Mutating a minibinder against a bacterial polysaccharide export outer membrane protein

The binder covered a mixed surface on this polysaccharide export protein, where loops bearing acidic and nonpolar side chains lay beside a short hydrophobic stretch of helix.

Target sequence: MTRRRMVGLWMLLTAVALWAACTPAGAQESAPAGDYLIAPGDTLEISVYGEPDLVRELVVRPDGKVSFPLVGDMEVAGKTTAQVKEMVERQVRPFIPSANATAIVTQLGSLQFYVIGRVNKPGMFNVSKPLSVLEALALAGGTTPFAKEDRILIIRGTGKNTTKIRFNLKDIKEGKHLGQNIVLERQDVVVVP

Starting sequence of the 94-residue binder: MSSKEVIEKLKYYQKELKKLKTFSDVAEIIKFLEKIAKMMKEENDPLFDSFIKLIEAVIEALKKDPDSREVLKILFRQFHRETKKIEEKYEAQQ

All structures and binding effects described here came from computation rather than measurement. In the starting model, the binder's third helix rested on target Pro94 and Phe95. Its fourth helix ran across target Leu54, Pro69, Leu70 and Ile96 and the acidic loop from Gly50 to Asp53. Each step mutated the best design so far, called the parent, and was compared with it.

Step 1. Mutating binder arginine 81 to histidine was predicted to hurt binding severely. In the fourth helix of the parent, Arg81 formed a salt bridge with target Glu51 and a hydrogen bond to the backbone of Gly50. The variant could not be placed reliably on the target. Histidine is shorter and mostly uncharged, so it probably could not supply the same interactions. The parent was kept.

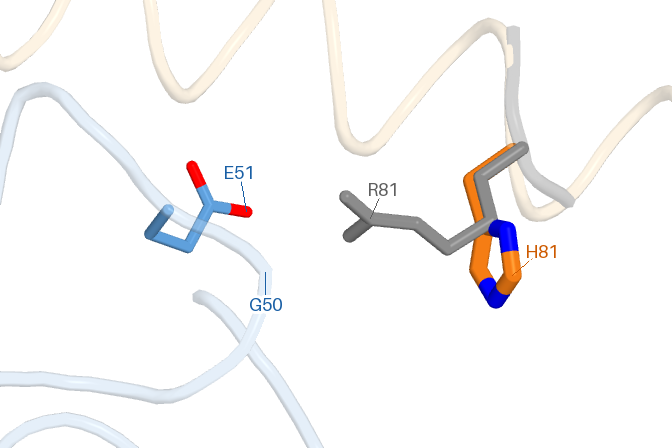
Binder arginine 81 to histidine near target Gly50 and Glu51, with the old side chain in gray, the new one in orange and target residues in blue. Dashes in these pictures mark polar contacts in a single prediction; a bond that most other predictions lack is treated as absent in the text.

Step 2. With glutamate 70 changed to glutamine, the binder was predicted to be comparable to the parent. Glu70, in the fourth helix, had packed against target Asp53 and Pro69 and formed a salt bridge with Arg56. Glutamine retained only the Pro69 contact. Losing the salt bridge may have been offset by removing a negative charge near Asp53. The mutation was not carried forward.

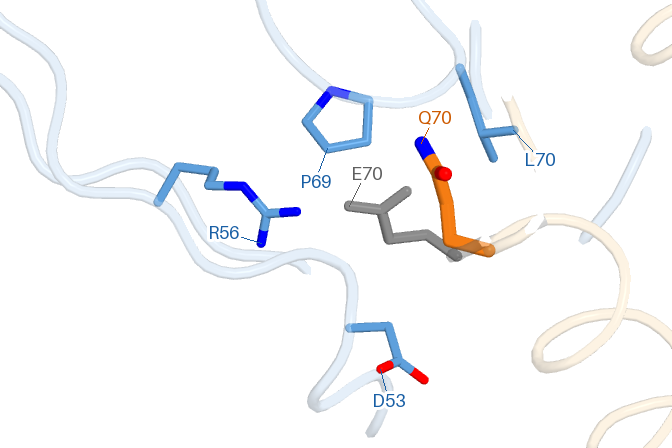
Binder glutamate 70 to glutamine, with target Asp53, Arg56, Pro69 and Leu70.

Step 3. The model estimated that changing binder leucine 54 to isoleucine greatly diminished binding. This third-helix leucine had rested against target Phe95, and without it no dependable binding arrangement emerged. Isoleucine is similarly hydrophobic but branches closer to the backbone, which suggested that shape mattered here. Leucine was retained.

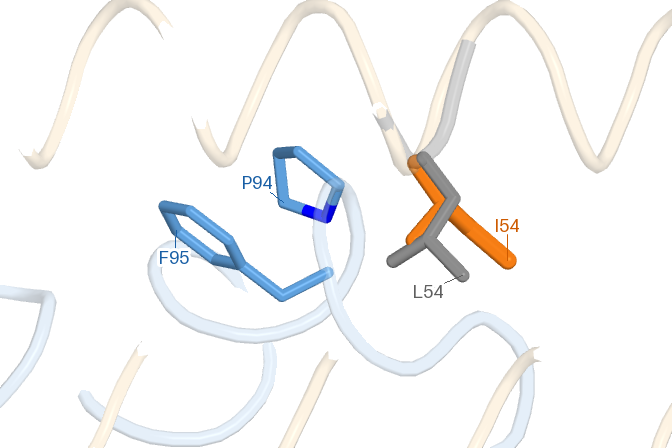
Binder leucine 54 to isoleucine, with target Pro94 and Phe95.

Step 4. Binder leucine 54 to alanine and arginine 81 to aspartate were evaluated together, and they hurt predicted binding badly. The complex could not be modelled with confidence. Alanine removed most of the side chain that had met target Phe95, while aspartate put a negative charge where arginine had paired with target Glu51. Either could have been responsible, and both were discarded.

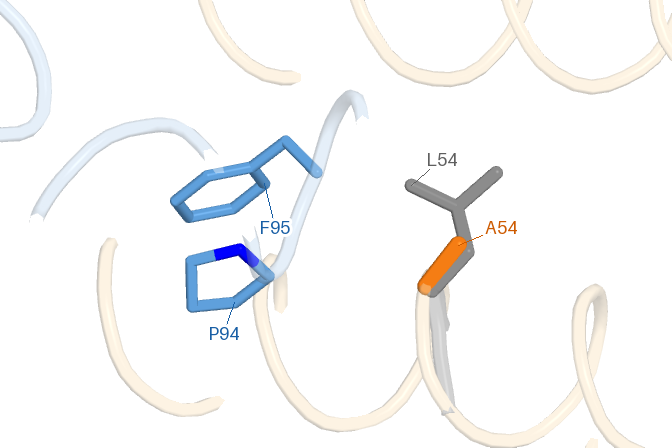
Binder leucine 54 to alanine near target Pro94 and Phe95, with the variant laid onto the parent's pose.

Step 5. The binder carrying arginine 81 to isoleucine was predicted to be far weaker than the parent. Again, its position on the target was uncertain. A hydrocarbon side chain can neither pair with target Glu51 nor donate a hydrogen bond to Gly50. Taken with the histidine result, this pointed to a need for a long, positively charged donor, and Arg81 stayed.

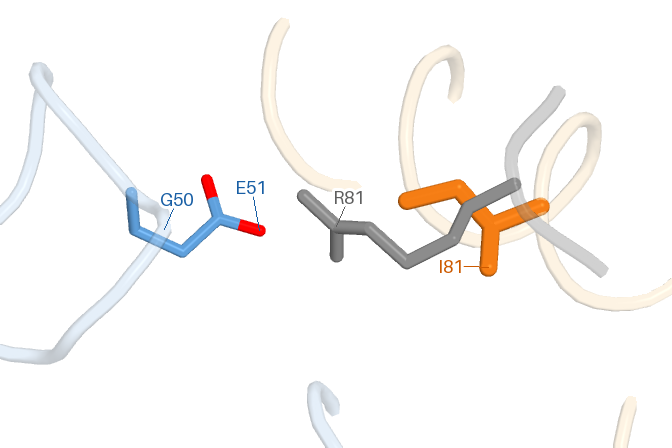
Binder arginine 81 to isoleucine, with target Gly50 and Glu51.

Step 6. By the model's estimate, glutamine 78 to asparagine boosted binding. Gln78, in the binder's fourth helix, had only grazed target Phe95, Ile96 and Pro97. Asparagine formed a hydrogen bond with Glu51 and packed against Ile96, so the shorter side chain apparently held its amide in a more useful place. Binder Ile74 also gained contact with Phe95, and binder Glu82 with Pro97, although binder Lys73 no longer packed against Asp53. This variant became the parent.

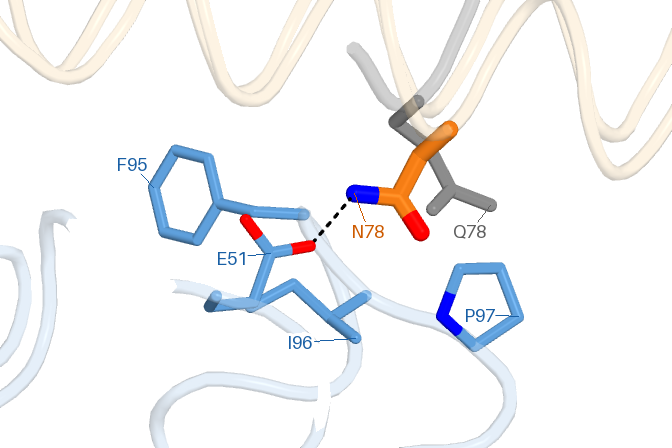
Binder glutamine 78 to asparagine, with target Glu51, Phe95, Ile96 and Pro97.

Step 7. Asparagine 78 to glutamine, evaluated alongside glutamate 91 to arginine, hurt predicted binding. The restored glutamine touched target Ile96 but lacked the hydrogen bond to Glu51, and the neighboring contact changes of step 6 were reversed. Binder position 91, farther along the helix, made no steady target contact with either side chain. The reversion was therefore the likelier cause, though an effect of Arg91 could not be excluded. Neither mutation was kept.

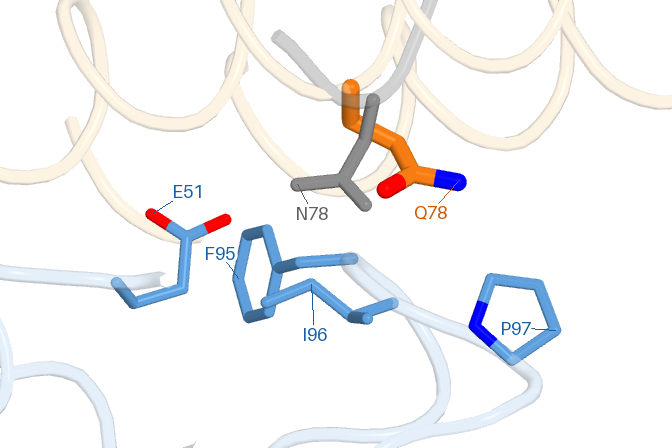
Binder asparagine 78 to glutamine, with target Glu51, Phe95, Ile96 and Pro97.

Step 8. Glutamate 70 to proline gave a binder predicted to be weaker than the parent. Both side chains packed against target Asp53, so the contacts did not explain the difference. Proline lacks a backbone amide hydrogen and restricts backbone geometry, and it may have strained this part of the fourth helix. The parent was unchanged.

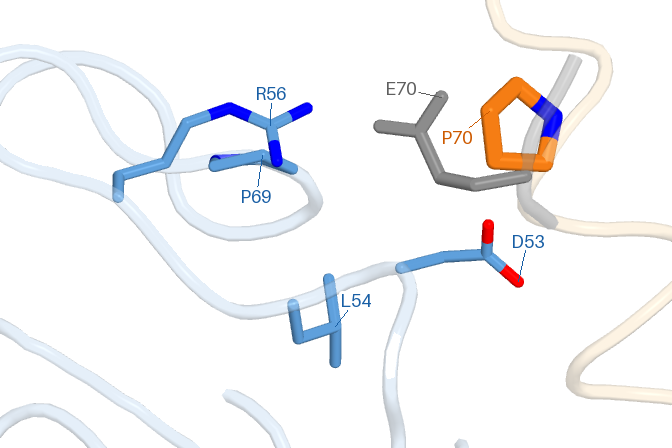
Binder glutamate 70 to proline, with target Asp53, Leu54, Arg56 and Pro69.

Step 9. The model estimated that serine 68 to asparagine, combined with lysine 73 to arginine, boosted binding. Binder Lys73 had only brushed target Asp53 in this parent, whereas arginine formed a salt bridge with it. In the loop before the fourth helix, binder Ser68 had made no steady contact, and asparagine just reached target Leu70. Elsewhere, binder Leu54 gained target Pro97, binder Ile74 lost Phe95, and binder Glu70 came close to the like-charged Asp53. The salt bridge was a plausible source of the gain, but the mutations were not tested separately. Both entered the new parent.

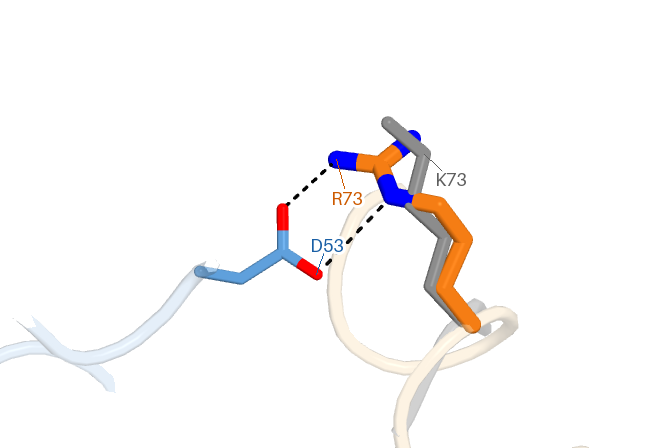
Binder lysine 73 to arginine, with target Asp53.

Step 10. Arginine 73 to aspartate was evaluated next, and it sharply reduced predicted binding. The salt bridge to target Asp53 gave way to two carboxylates lying close together. Exchanging attraction for repulsion probably accounted for the loss, consistent with a preference for positive charge beside this acidic loop. Arg73 was retained.

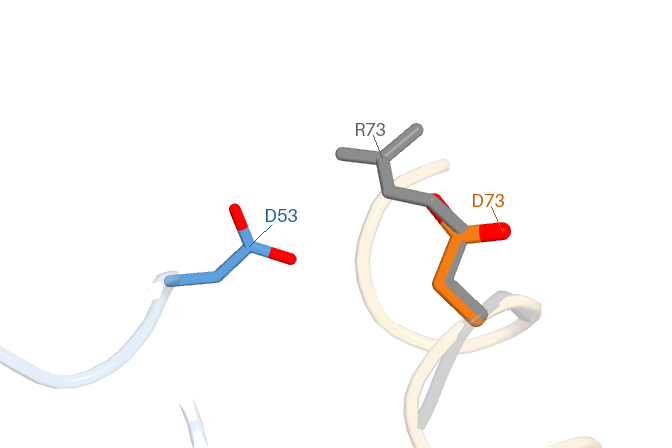
Binder arginine 73 to aspartate near target Asp53, with the parent laid onto the variant's pose.

Step 11. With valine 71 changed to leucine, the binder was predicted to perform about as well as the parent. Both side chains packed from the fourth helix against target Leu70 and Phe95. The patch seemed to accept an extra carbon without offering it a new partner. Valine remained in place.

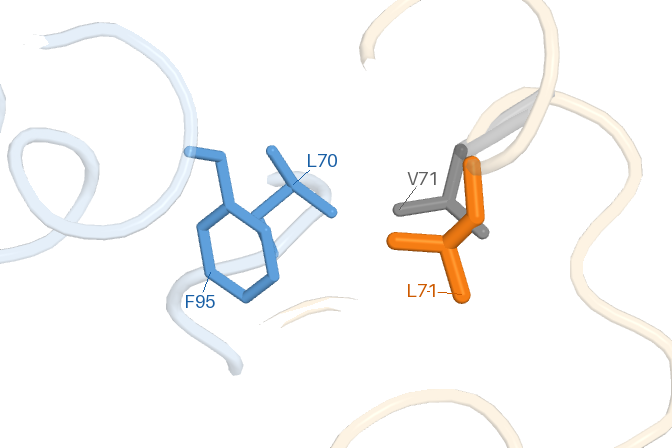
Binder valine 71 to leucine, with target Leu70 and Phe95.

Step 12. The model indicated that valine 71 to alanine diminished binding greatly. Whereas binder Val71 had bridged target Leu70 and Phe95, the alanine variant yielded no trustworthy complex. A lone methyl group was probably too small to fill that space. This position thus appeared to tolerate a little more bulk but not less, and the mutation was dropped.

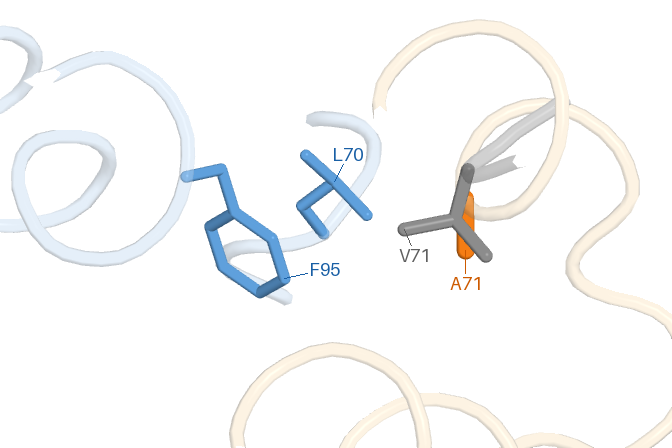
Binder valine 71 to alanine, with target Leu70 and Phe95.

Step 13. On evaluation, glutamate 70 to methionine helped predicted binding. In this parent, binder Glu70 had formed a salt bridge with target Arg56 but also pressed against the negatively charged Asp53. Methionine gave up the salt bridge and packed against target Asp53, Leu54, Pro69 and Leu70. Since neutral glutamine had brought no gain in an earlier parent, the benefit probably came from this broader nonpolar contact more than from charge removal alone. The variant became the parent.

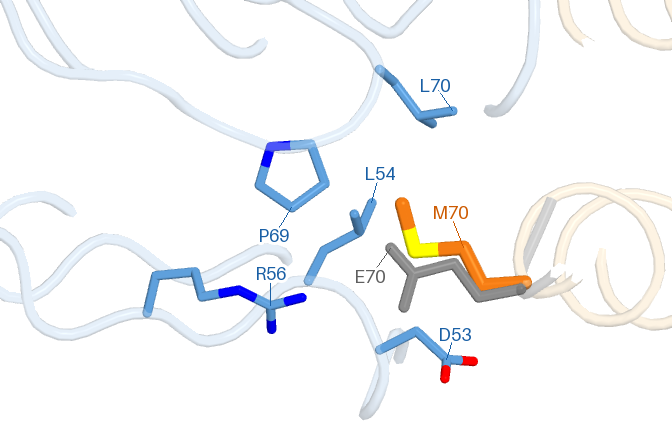
Binder glutamate 70 to methionine, with target Asp53, Leu54, Arg56, Pro69 and Leu70.

Step 14. The binder with alanine 61 to threonine and arginine 77 to valine was predicted to be much weaker than the parent. In the third helix, threonine touched target Phe95 as alanine had. In the fourth, Arg77 had formed salt bridges with target Glu51 and Asp53 and packed against Pro52, whereas valine only skimmed Glu51. Binder Leu54 and Asn78 also lost target Pro97, and binder Val58 lost Phe95. The missing salt bridges were the most evident explanation, but threonine might also have disturbed the packing. Both mutations were discarded.

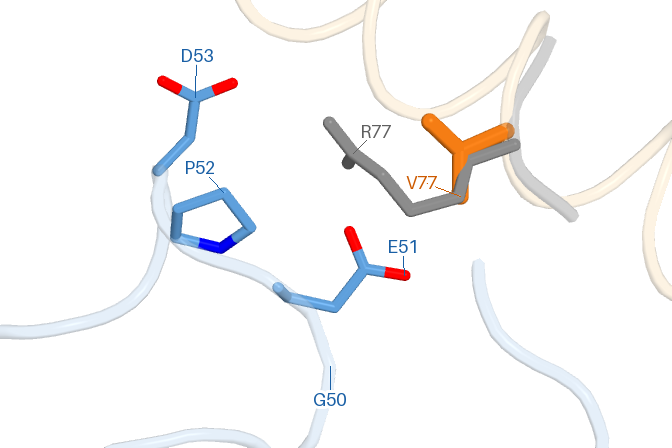
Binder arginine 77 to valine, with target Gly50, Glu51, Pro52 and Asp53.

Step 15. The model estimated that binder leucine 54 to phenylalanine, together with asparagine 78 to leucine, severely diminished binding. No reliable placement on the target was found. Binder Leu54 had fitted against target Phe95 and Pro97, where an aromatic ring may have been too bulky. Binder Asn78 had packed against Ile96 and Pro97 and hydrogen-bonded to Glu51, a bond that a leucine side chain cannot make. The two effects could not be separated, and the parent stood.

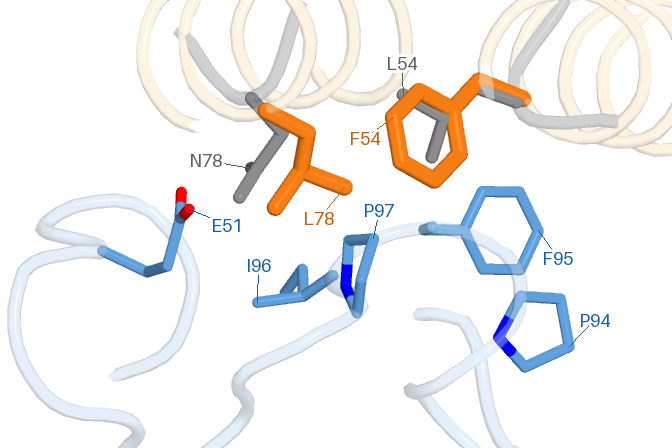
Binder leucine 54 to phenylalanine and asparagine 78 to leucine near target Glu51, Phe95, Ile96 and Pro97, with the variant laid onto the parent's pose.

Step 16. Evaluation of methionine 70 to aspartate showed a fall in predicted binding. Aspartate lost the contacts with target Leu54, Pro69 and Leu70 and brought a negative charge back beside Asp53. Binder Ile74 gained contact with target Glu51, while binder Val58 lost Phe95. Reduced nonpolar packing and charge repulsion probably both contributed, and Met70 was kept.

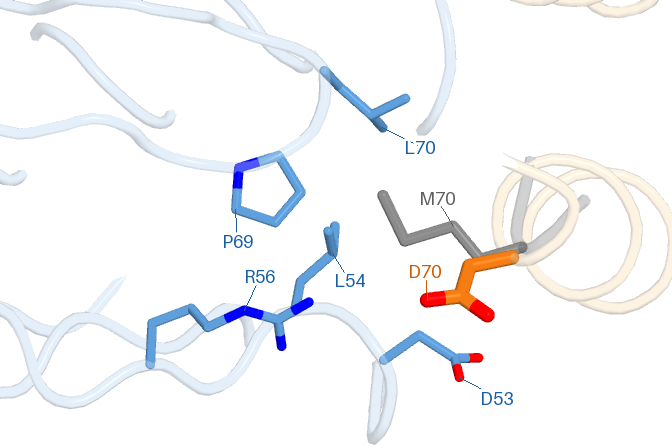
Binder methionine 70 to aspartate, with target Asp53, Leu54, Arg56, Pro69 and Leu70.

The best design overall was the one from step 13. It carried serine 68 to asparagine, glutamate 70 to methionine, lysine 73 to arginine and glutamine 78 to asparagine. It was predicted to bind far better than the starting design, and its interface was modelled with confidence.

Final sequence: MSSKEVIEKLKYYQKELKKLKTFSDVAEIIKFLEKIAKMMKEENDPLFDSFIKLIEAVIEALKKDPDNRMVLRILFRNFHRETKKIEEKYEAQQ

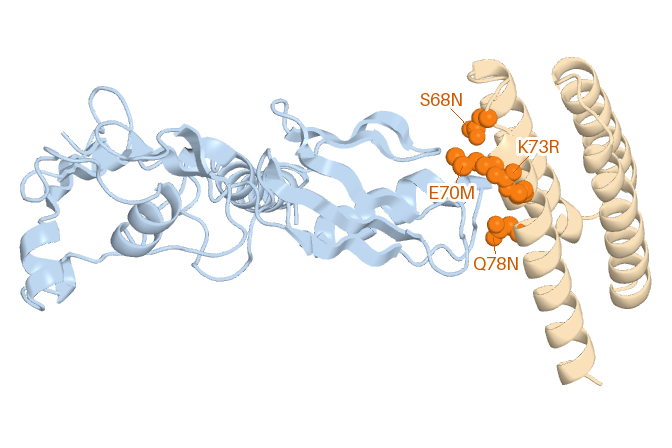
The final complex, with the target in pale blue, the binder in pale orange and the side chains that differ from the start as orange spheres.

The predictions favored a binder that met the acidic loop with positive charges and hydrogen-bond donors. Binder Arg73 paired with target Asp53, Arg77 with Glu51 and Asp53, and Arg81 with Glu51 and the Gly50 backbone. The short amide of binder Asn78 added a further bond to Glu51. At the edge of the final interface, binder Glu82 touched target Pro97 and Lys85 hydrogen-bonded to Ser98, though neither position was varied.

On the nonpolar surface, the predictions favored closely fitted hydrophobic side chains. Binder Leu54, Ala57, Val58, Ala61 and Ile74 surrounded target Phe95, and binder Met70 covered target Leu54, Pro69 and Leu70. Binder position 71 did best with valine or leucine, although it was not among the steady contacts of the final model. The changes to avoid, on these predictions, were negative charge facing the acidic loop, loss of the arginines, proline at binder position 70, alanine at 71, and even a modest change of shape at 54.